Client: The target is acylphosphatase, with this sequence: MSATKSVSVDFEIFGKVQGVFFRKYTQKRALNLGLGGFVMNTSKGTVVGRIEGEQKKVKDMKQWLEKTGSPKSRIDRAVFSEEKPMTQASASGNKEQKVALSKR

The starting nanobody is: DVQLQESGGGLVQAGGSLRLSCAASGSKGRLLMMGWWRQAPGKEREFVARILGGKVIKLADSVKGRFTISIDSAENTLALQMNRLKPEDTAVYYCFAIQMGEYWGQGTQVTVSS

Co-folded model of the target and the binder:
């Protein structure tokens, strides 16, 4: 029996991903999978965040971010960091977070 | 809150090089992203380069092959090596970081003379 491995991975998603409820759907899916982290919009029109939890569930989440996204989104590219091992997984789930950034 | 301090700007002739640095402090845990934007006079701020998760690099097309971005995790310092500089690279260069919010430095001026 293999030990369950918890990992943390950072991501950036390109495409039509802002203004399409992408963060809301990301949060919903992460909660269903038991994953933590955060998700936010960036000034360059991408969505970024961190997902943390059981490695098998993180793998499922990466596939969703790459292939599916929210119903009205179009995902042109998903970029992921290396998975980093964790001693403890965050149990809080992904929360919708809004970048409080205006054009300057 | 993350605090960012840029350094290394200045005046350089076209074809020359400069190295910008950005020191980050005040973070709790690892940053999601660090990078650079720039703003030329009379223009909108534009993306230059970023590192995601400390290792995954993206450069704007206009600087590929000329600029290199790196991070010194021992000193928590981001660097932008700018080679083969052109007058159109003249701008204020801003360091930015992401950790559940976007954080910005005050900028450092880079002027490239022809």
């Amino acid at each position: 029996m293999s030990a369950t491995k918890s990992v943390s991975v950072d991501f950036e998603i390109f495409g039509k991903v802002q203004g399409v409820f992408f963060r809301k759907y990301t949060q919903k899916r992460a909660l269903n999978l038991g994953l933590g982290g955060f998700v936010m919009n960036t000034s360059k029109g991408t969505v970024v965040g961190r997902i943390e939890g059981e490695q098998k569930k993180v793998k499922d989440m990466k596939q969703w971010l790459e292939k599916t996204g929210s119903p009205k989104s179009r995902i042109d590219r998903a970029v992921f960091s290396e998975e980093k091992p964790m001693t403890q997984a965050s149990a809080s789930g992904n929360k919708e977070q809004k970048v409080a950034l205006s054009k300057r | 809150d993350v605090q960012l301090q840029e350094s290394g700007g200045g005046l350089v002739q076209a074809g020359g090089s400069l190295r910008l640095s950005c020191a980050a402090s005040g973070s709790k845990g690892r940053l999601l992203m660090m990078g650079w934007w720039r703003q030329a006079p009379g223009k909108e701020r534009e993306f230059v380069a970023r590192i995601l998760g400390g290792k995954v690099i993206k450069l704007a097309d206009s600087v590929k092959g000329r600029f290199t971005i790196s991070i010194d995790s021992a000193e928590n310092t981001l660097a932008l090596q700018m080679n083969r500089l052109k007058p159109e690279d003249t701008a204020v260069y801003y360091c930015f970081a992401i950790q559940m919010g976007e954080y910005w430095g005050q900028g450092t001026q880079v002027t490239v003379s022809s």

Consultant: All structures and outcomes here are computed predictions, not measurements.

Client: Numbering sequentially along each chain, the first variant changes binder Leu32 to Tyr in CDR1 and Lys58 to Leu in CDR2. What happens?

Consultant: Leu32 sits against target Asp10, Phe38, Val48 and Gly49, and Lys58 against target Phe14. Predicted binding is far weaker. The variant has no reliable pose; tyrosine may be too bulky, but neither mutation can be blamed alone.

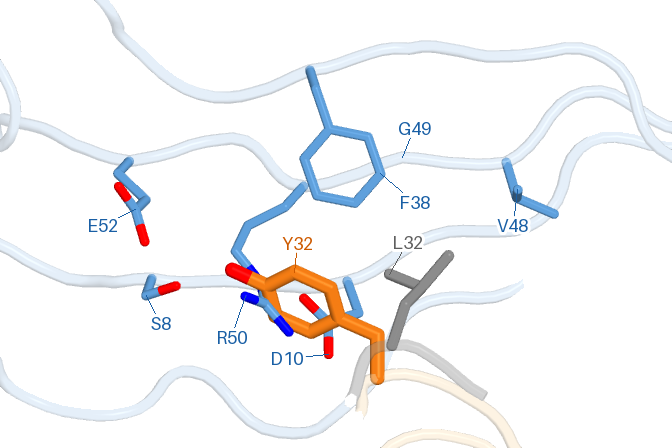
Leu32 to Tyr, overlaid on the earlier pose near target Asp10 and Phe38, with the old side chain gray, the new one orange and target residues blue. In every panel, a dashed line is a polar contact in that particular model; the text follows the consensus of the predictions, so the two can differ.

Client: What about Met100 to Arg in CDR3, where methionine touches target Phe38?

Consultant: It ranks better and becomes the current lead. Arginine keeps the Phe38 contact, perhaps through its long aliphatic stem, though the contacts don't explain the gain.

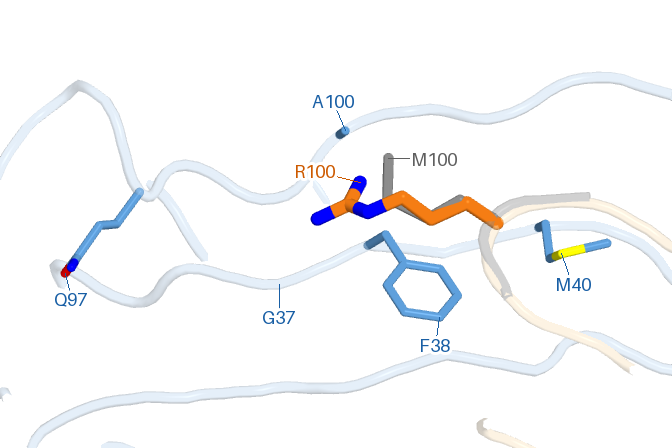
Met100 to Arg near target Gly37, Phe38 and Met40.

Client: Glu102 in CDR3 hydrogen-bonds to the side chain and backbone of target Ser43. How does Glu102 to Tyr fare?

Consultant: The modelled interface deteriorates sharply. Tyrosine lies against target Met40 and Thr42 and keeps the backbone bond, but loses the bond to the serine hydroxyl. Extra packing apparently cannot replace that polar pairing.

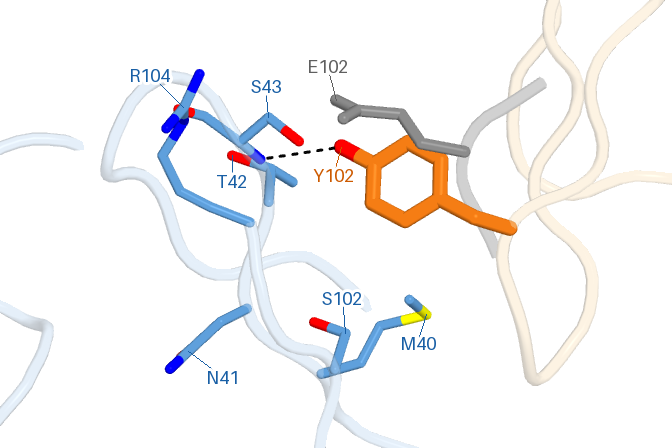
Glu102 to Tyr near target Met40, Thr42 and Ser43.

Client: And Arg30 to Trp in CDR1?

Consultant: Arg30 hydrogen-bonds to target Ser8, forms a salt bridge with Asp10 and makes a backbone hydrogen bond with target Arg50, whose positive charge lies nearby, as does that of target Lys84. Predicted affinity is much lower. Tryptophan contacts Ser8, Arg50 and Lys84, keeps the backbone bond and hydrogen-bonds to Asp10, probably a poor substitute for the salt bridge.

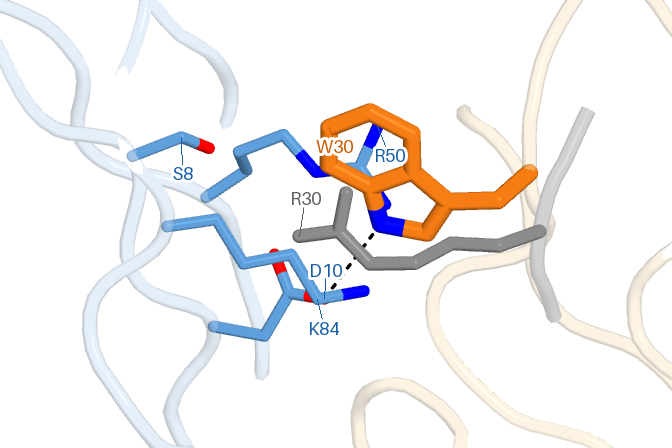
Arg30 to Trp among target Ser8, Asp10, Arg50 and Lys84.

Client: What if that same partner of Ser8 and Asp10 becomes aliphatic, with Arg30 to Leu?

Consultant: The variant ranks far worse than the current lead. Leucine retains the backbone bond and touches target Lys84, but its side chain cannot bond to Ser8 or Asp10, which likely explains the drop.

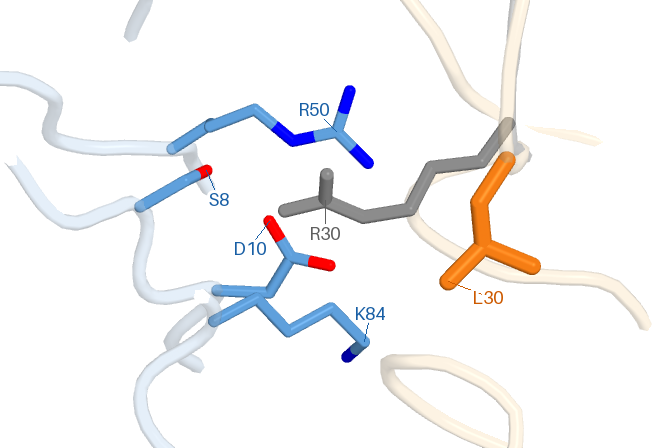
Arg30 to Leu near target Ser8, Asp10 and Lys84.

Client: How about Arg30 to Glu with Leu32 to Tyr? Both original residues contact target Asp10.

Consultant: The pair underperforms badly in silico, with no dependable placement on the target. Glutamate might repel Asp10 and tyrosine might crowd its neighbors, but their effects cannot be separated.

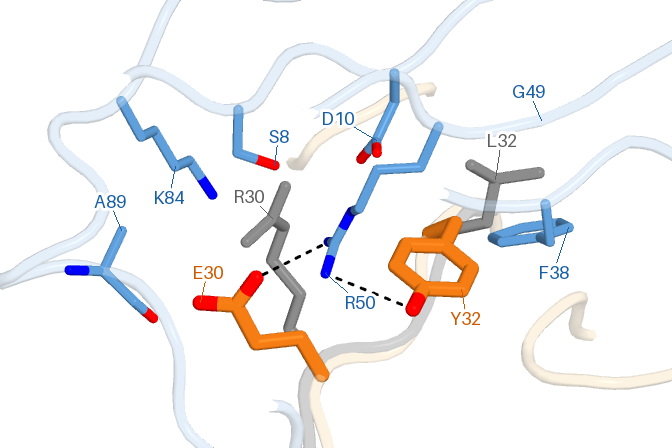
Arg30 to Glu and Leu32 to Tyr, with target Asp10, Phe38 and Arg50.

Client: Gly53 in CDR2 makes a backbone hydrogen bond with target Lys84. What does Gly53 to Arg do?

Consultant: Predicted binding is much weaker, and the pose is uncertain. The loop may need glycine's small size or flexibility, or a positive charge may be unwelcome beside Lys84.

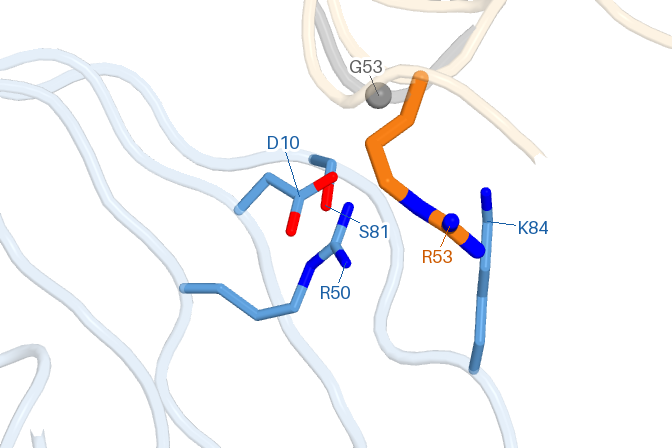
Gly53 to Arg, overlaid on the earlier pose near target Ser81 and Lys84.

Client: What about Leu32 to Val, where leucine meets target Asp10, Phe38, Val48 and Gly49?

Consultant: The modelled interface improves, so Val32 joins Arg100 in the current lead. Valine keeps Asp10 and Phe38 and trades the others for target Arg50. Elsewhere, binder Met33 reaches target Glu12, Arg100 hydrogen-bonds to the backbone of target Gly37, and binder Ile98 leaves target Met40. The smaller side chain may let the nanobody settle more comfortably.

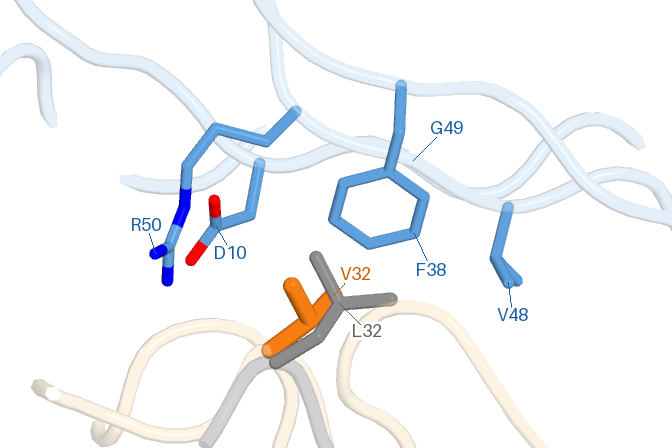
Leu32 to Val near target Asp10, Phe38 and Arg50.

Client: The binder's own Arg50, in CDR2, forms a salt bridge with target Glu12 and lies near target Lys44. What follows from Arg50 to Leu?

Consultant: Predicted affinity is far lower. Leucine only grazes Glu12 and Lys44, and a hydrophobic group probably suits this charged patch poorly.

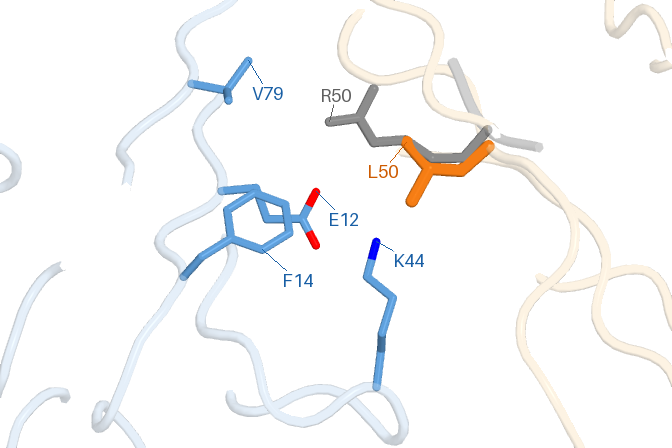
Binder Arg50 to Leu near target Glu12 and Lys44.

Client: With Val32 present, Arg30 still bonds to target Ser8 and Asp10. How does Arg30 to Leu do now?

Consultant: It ranks worse. Leucine again offers only the backbone bond to target Arg50 and contact with Lys84, suggesting that the lost polar interactions still matter.

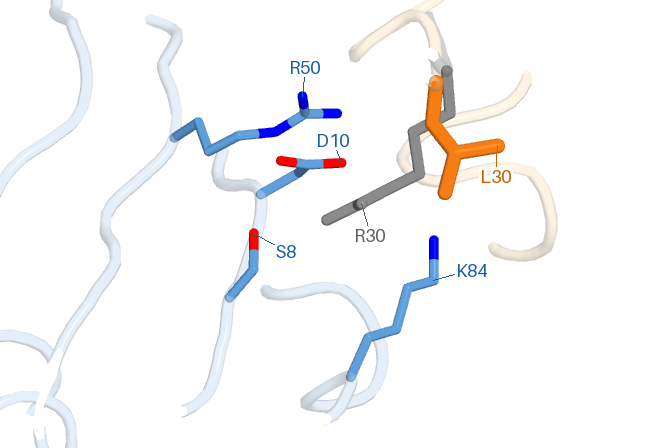
Arg30 to Leu among target Ser8, Asp10, Arg50 and Lys84.

Client: And Glu102 to Phe, replacing the hydrogen-bond partner of target Ser43?

Consultant: The modelled interface deteriorates greatly. Phenylalanine rests on target Met40 with no bonds to Ser43. The bonds from binder Gly53 to target Lys84 and from Arg100 to target Gly37 also vanish. As with tyrosine, a ring seems unable to stand in for the carboxylate.

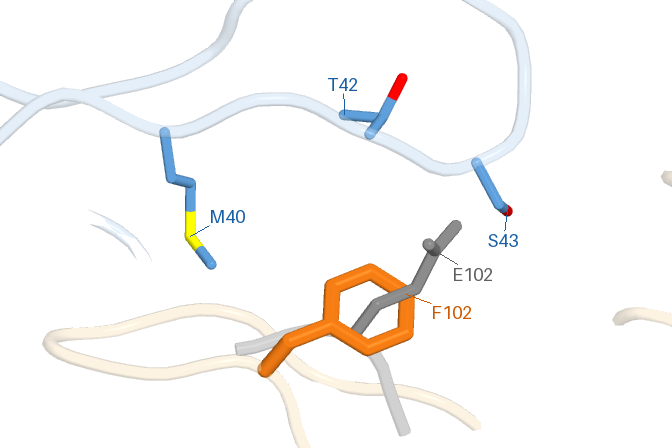
Glu102 to Phe near target Met40, Thr42 and Ser43.

Client: Arg100 touches target Phe38 and bonds to the Gly37 backbone. What about Arg100 to Asn?

Consultant: Predicted binding is weaker. Asparagine makes no lasting contact with the target, probably because it lacks the reach of arginine or methionine.

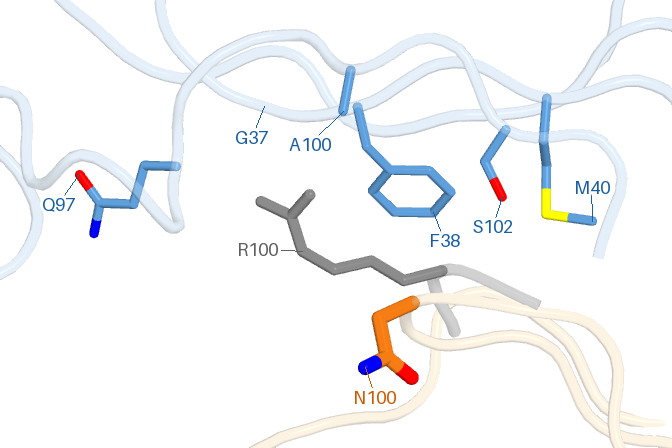
Arg100 to Asn near target Gly37 and Phe38.

Client: What does Lys58 to Pro do, where lysine leans on target Phe14?

Consultant: It underperforms in silico. Proline has no consistent target contact, and binder Lys55 swaps its salt bridge with target Glu82 for a hydrogen bond to the backbone of target Phe80. Lost packing and a constrained backbone could both contribute.

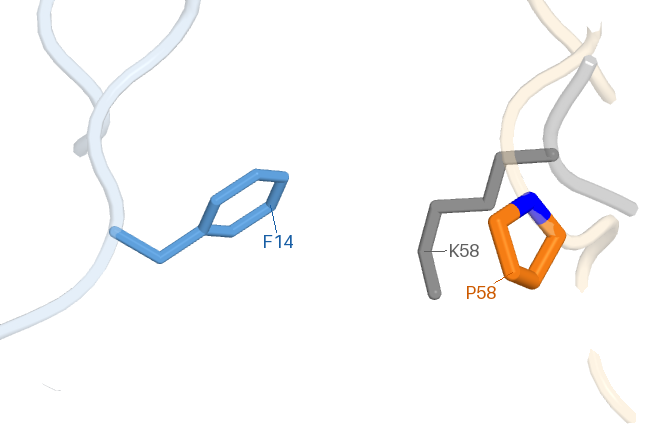
Lys58 to Pro beside target Phe14.

Client: How does Arg30 to Trp fare on the current lead, again replacing the partner of target Ser8 and Asp10?

Consultant: Predicted affinity is lower. Tryptophan makes the same contacts as before, including the hydrogen bond to Asp10. With either leucine or valine at position 32, the salt bridge appears preferable.

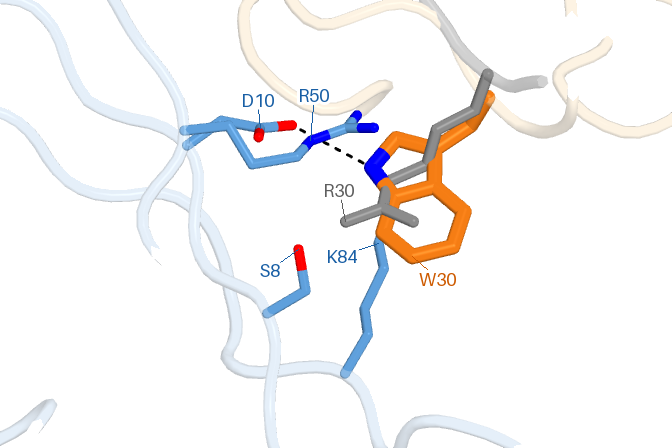
Arg30 to Trp near target Ser8, Asp10 and Lys84.

Client: What about binder Arg50 to Ser, at the salt bridge with target Glu12?

Consultant: It ranks about the same, and the current lead keeps arginine. Serine loses the bridge and only brushes target Lys44. The bridge therefore seems dispensable, and its loss alone cannot explain the leucine result.

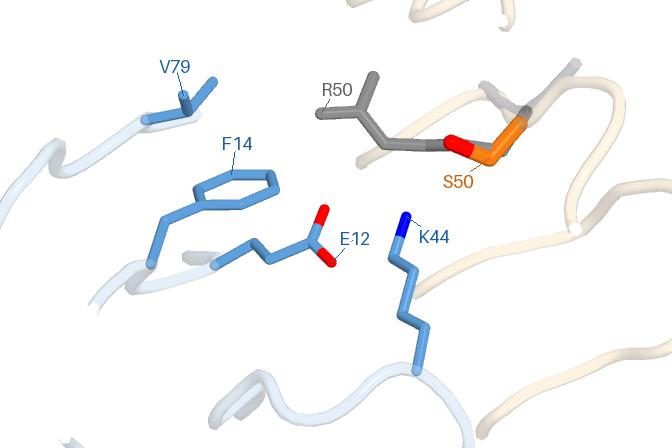
Binder Arg50 to Ser near target Glu12 and Lys44.

Client: And Arg50 to Met, at that same spot by Glu12 and Lys44?

Consultant: Predicted binding is far weaker. Methionine hardly reaches either residue. Taken with leucine and serine, this suggests that polarity matters here: a small polar group may leave the target's charges hydrated, while a greasy one displaces water and offers nothing in return.

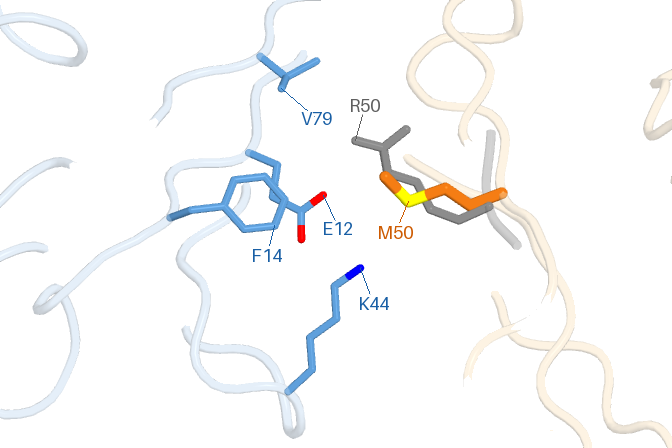
Binder Arg50 to Met near target Glu12, Phe14 and Lys44.

Client: Tyr103 in CDR3 has no stable contact with the target. What happens with Tyr103 to Lys?

Consultant: The variant ranks far worse. Lysine has no stable contact either, while binder Ile98 and Glu102 gain contact with target Met40. These changes don't explain the loss; tyrosine may support the shape of CDR3.

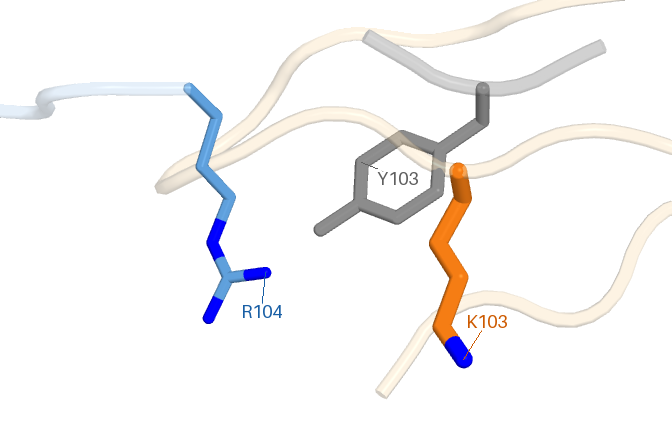
Tyr103 to Lys, shown with target Arg104.

Client: In CDR2, Lys55 forms a salt bridge with target Glu82, and Lys58 touches target Phe14. What about Lys55 to Asp with Lys58 to Glu?

Consultant: The pair outperforms the current lead in silico, and both are kept. Asp55 forms a salt bridge with target Lys84, touches Ser81 and Glu82, and hydrogen-bonds to the Glu82 backbone. Glu58 keeps Phe14 and forms a salt bridge with target Arg77. These gains seem to outweigh the nearby negative charges of target Glu82 and Glu12 and the loss of Arg100's bond to Gly37, though neither mutation can be credited alone.

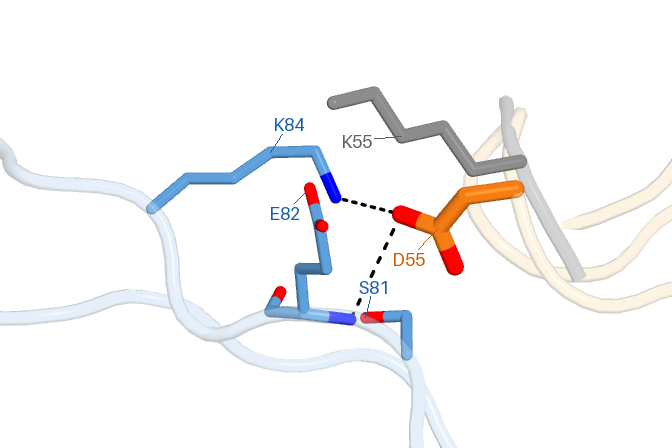
Lys55 to Asp near target Ser81, Glu82 and Lys84.

Client: Which design is best overall?

Consultant: The one combining Leu32 to Val, Lys55 to Asp, Lys58 to Glu and Met100 to Arg. It ranks far better than the start, with a confidently predicted interface.

Its sequence is: DVQLQESGGGLVQAGGSLRLSCAASGSKGRLVMMGWWRQAPGKEREFVARILGGDVIELADSVKGRFTISIDSAENTLALQMNRLKPEDTAVYYCFAIQRGEYWGQGTQVTVSS

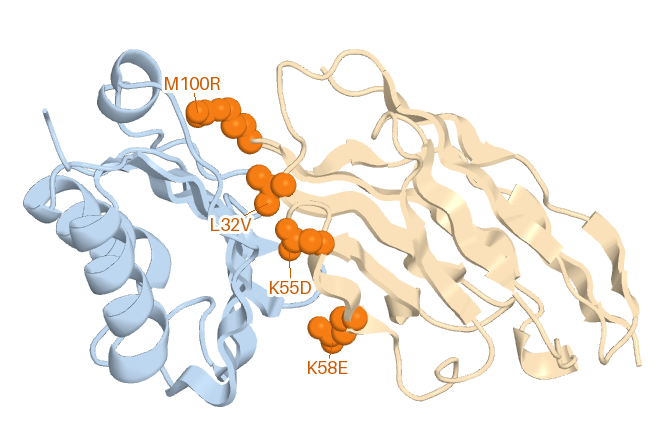
The final complex, with the target pale blue, the binder pale orange and side chains that differ from the start as orange spheres.

Client: What does this target want from a binder?

Consultant: In CDR1, the predictions favor arginine at 30 to engage target Ser8 and Asp10, and a compact valine at 32 against Asp10 and Phe38. In CDR2, they favor a polar residue at 50, glycine at 53, and acids at 55 and 58, taken together, facing target Lys84 and Arg77. In CDR3, they favor a long side chain at 100, preferably arginine, to reach target Phe38, glutamate at 102 to bond with target Ser43, and tyrosine at 103. Binder Leu52 and Ile98 add hydrophobic contact around target Val79 and Val48, respectively, though no variant tests them.

The predictions argue against hydrophobic replacements at 30 or 50, aromatic rings at 102, arginine at 53, proline at 58, a short side chain at 100 and lysine at 103. Tyrosine at 32 is also suspect, although it appears only alongside other mutations.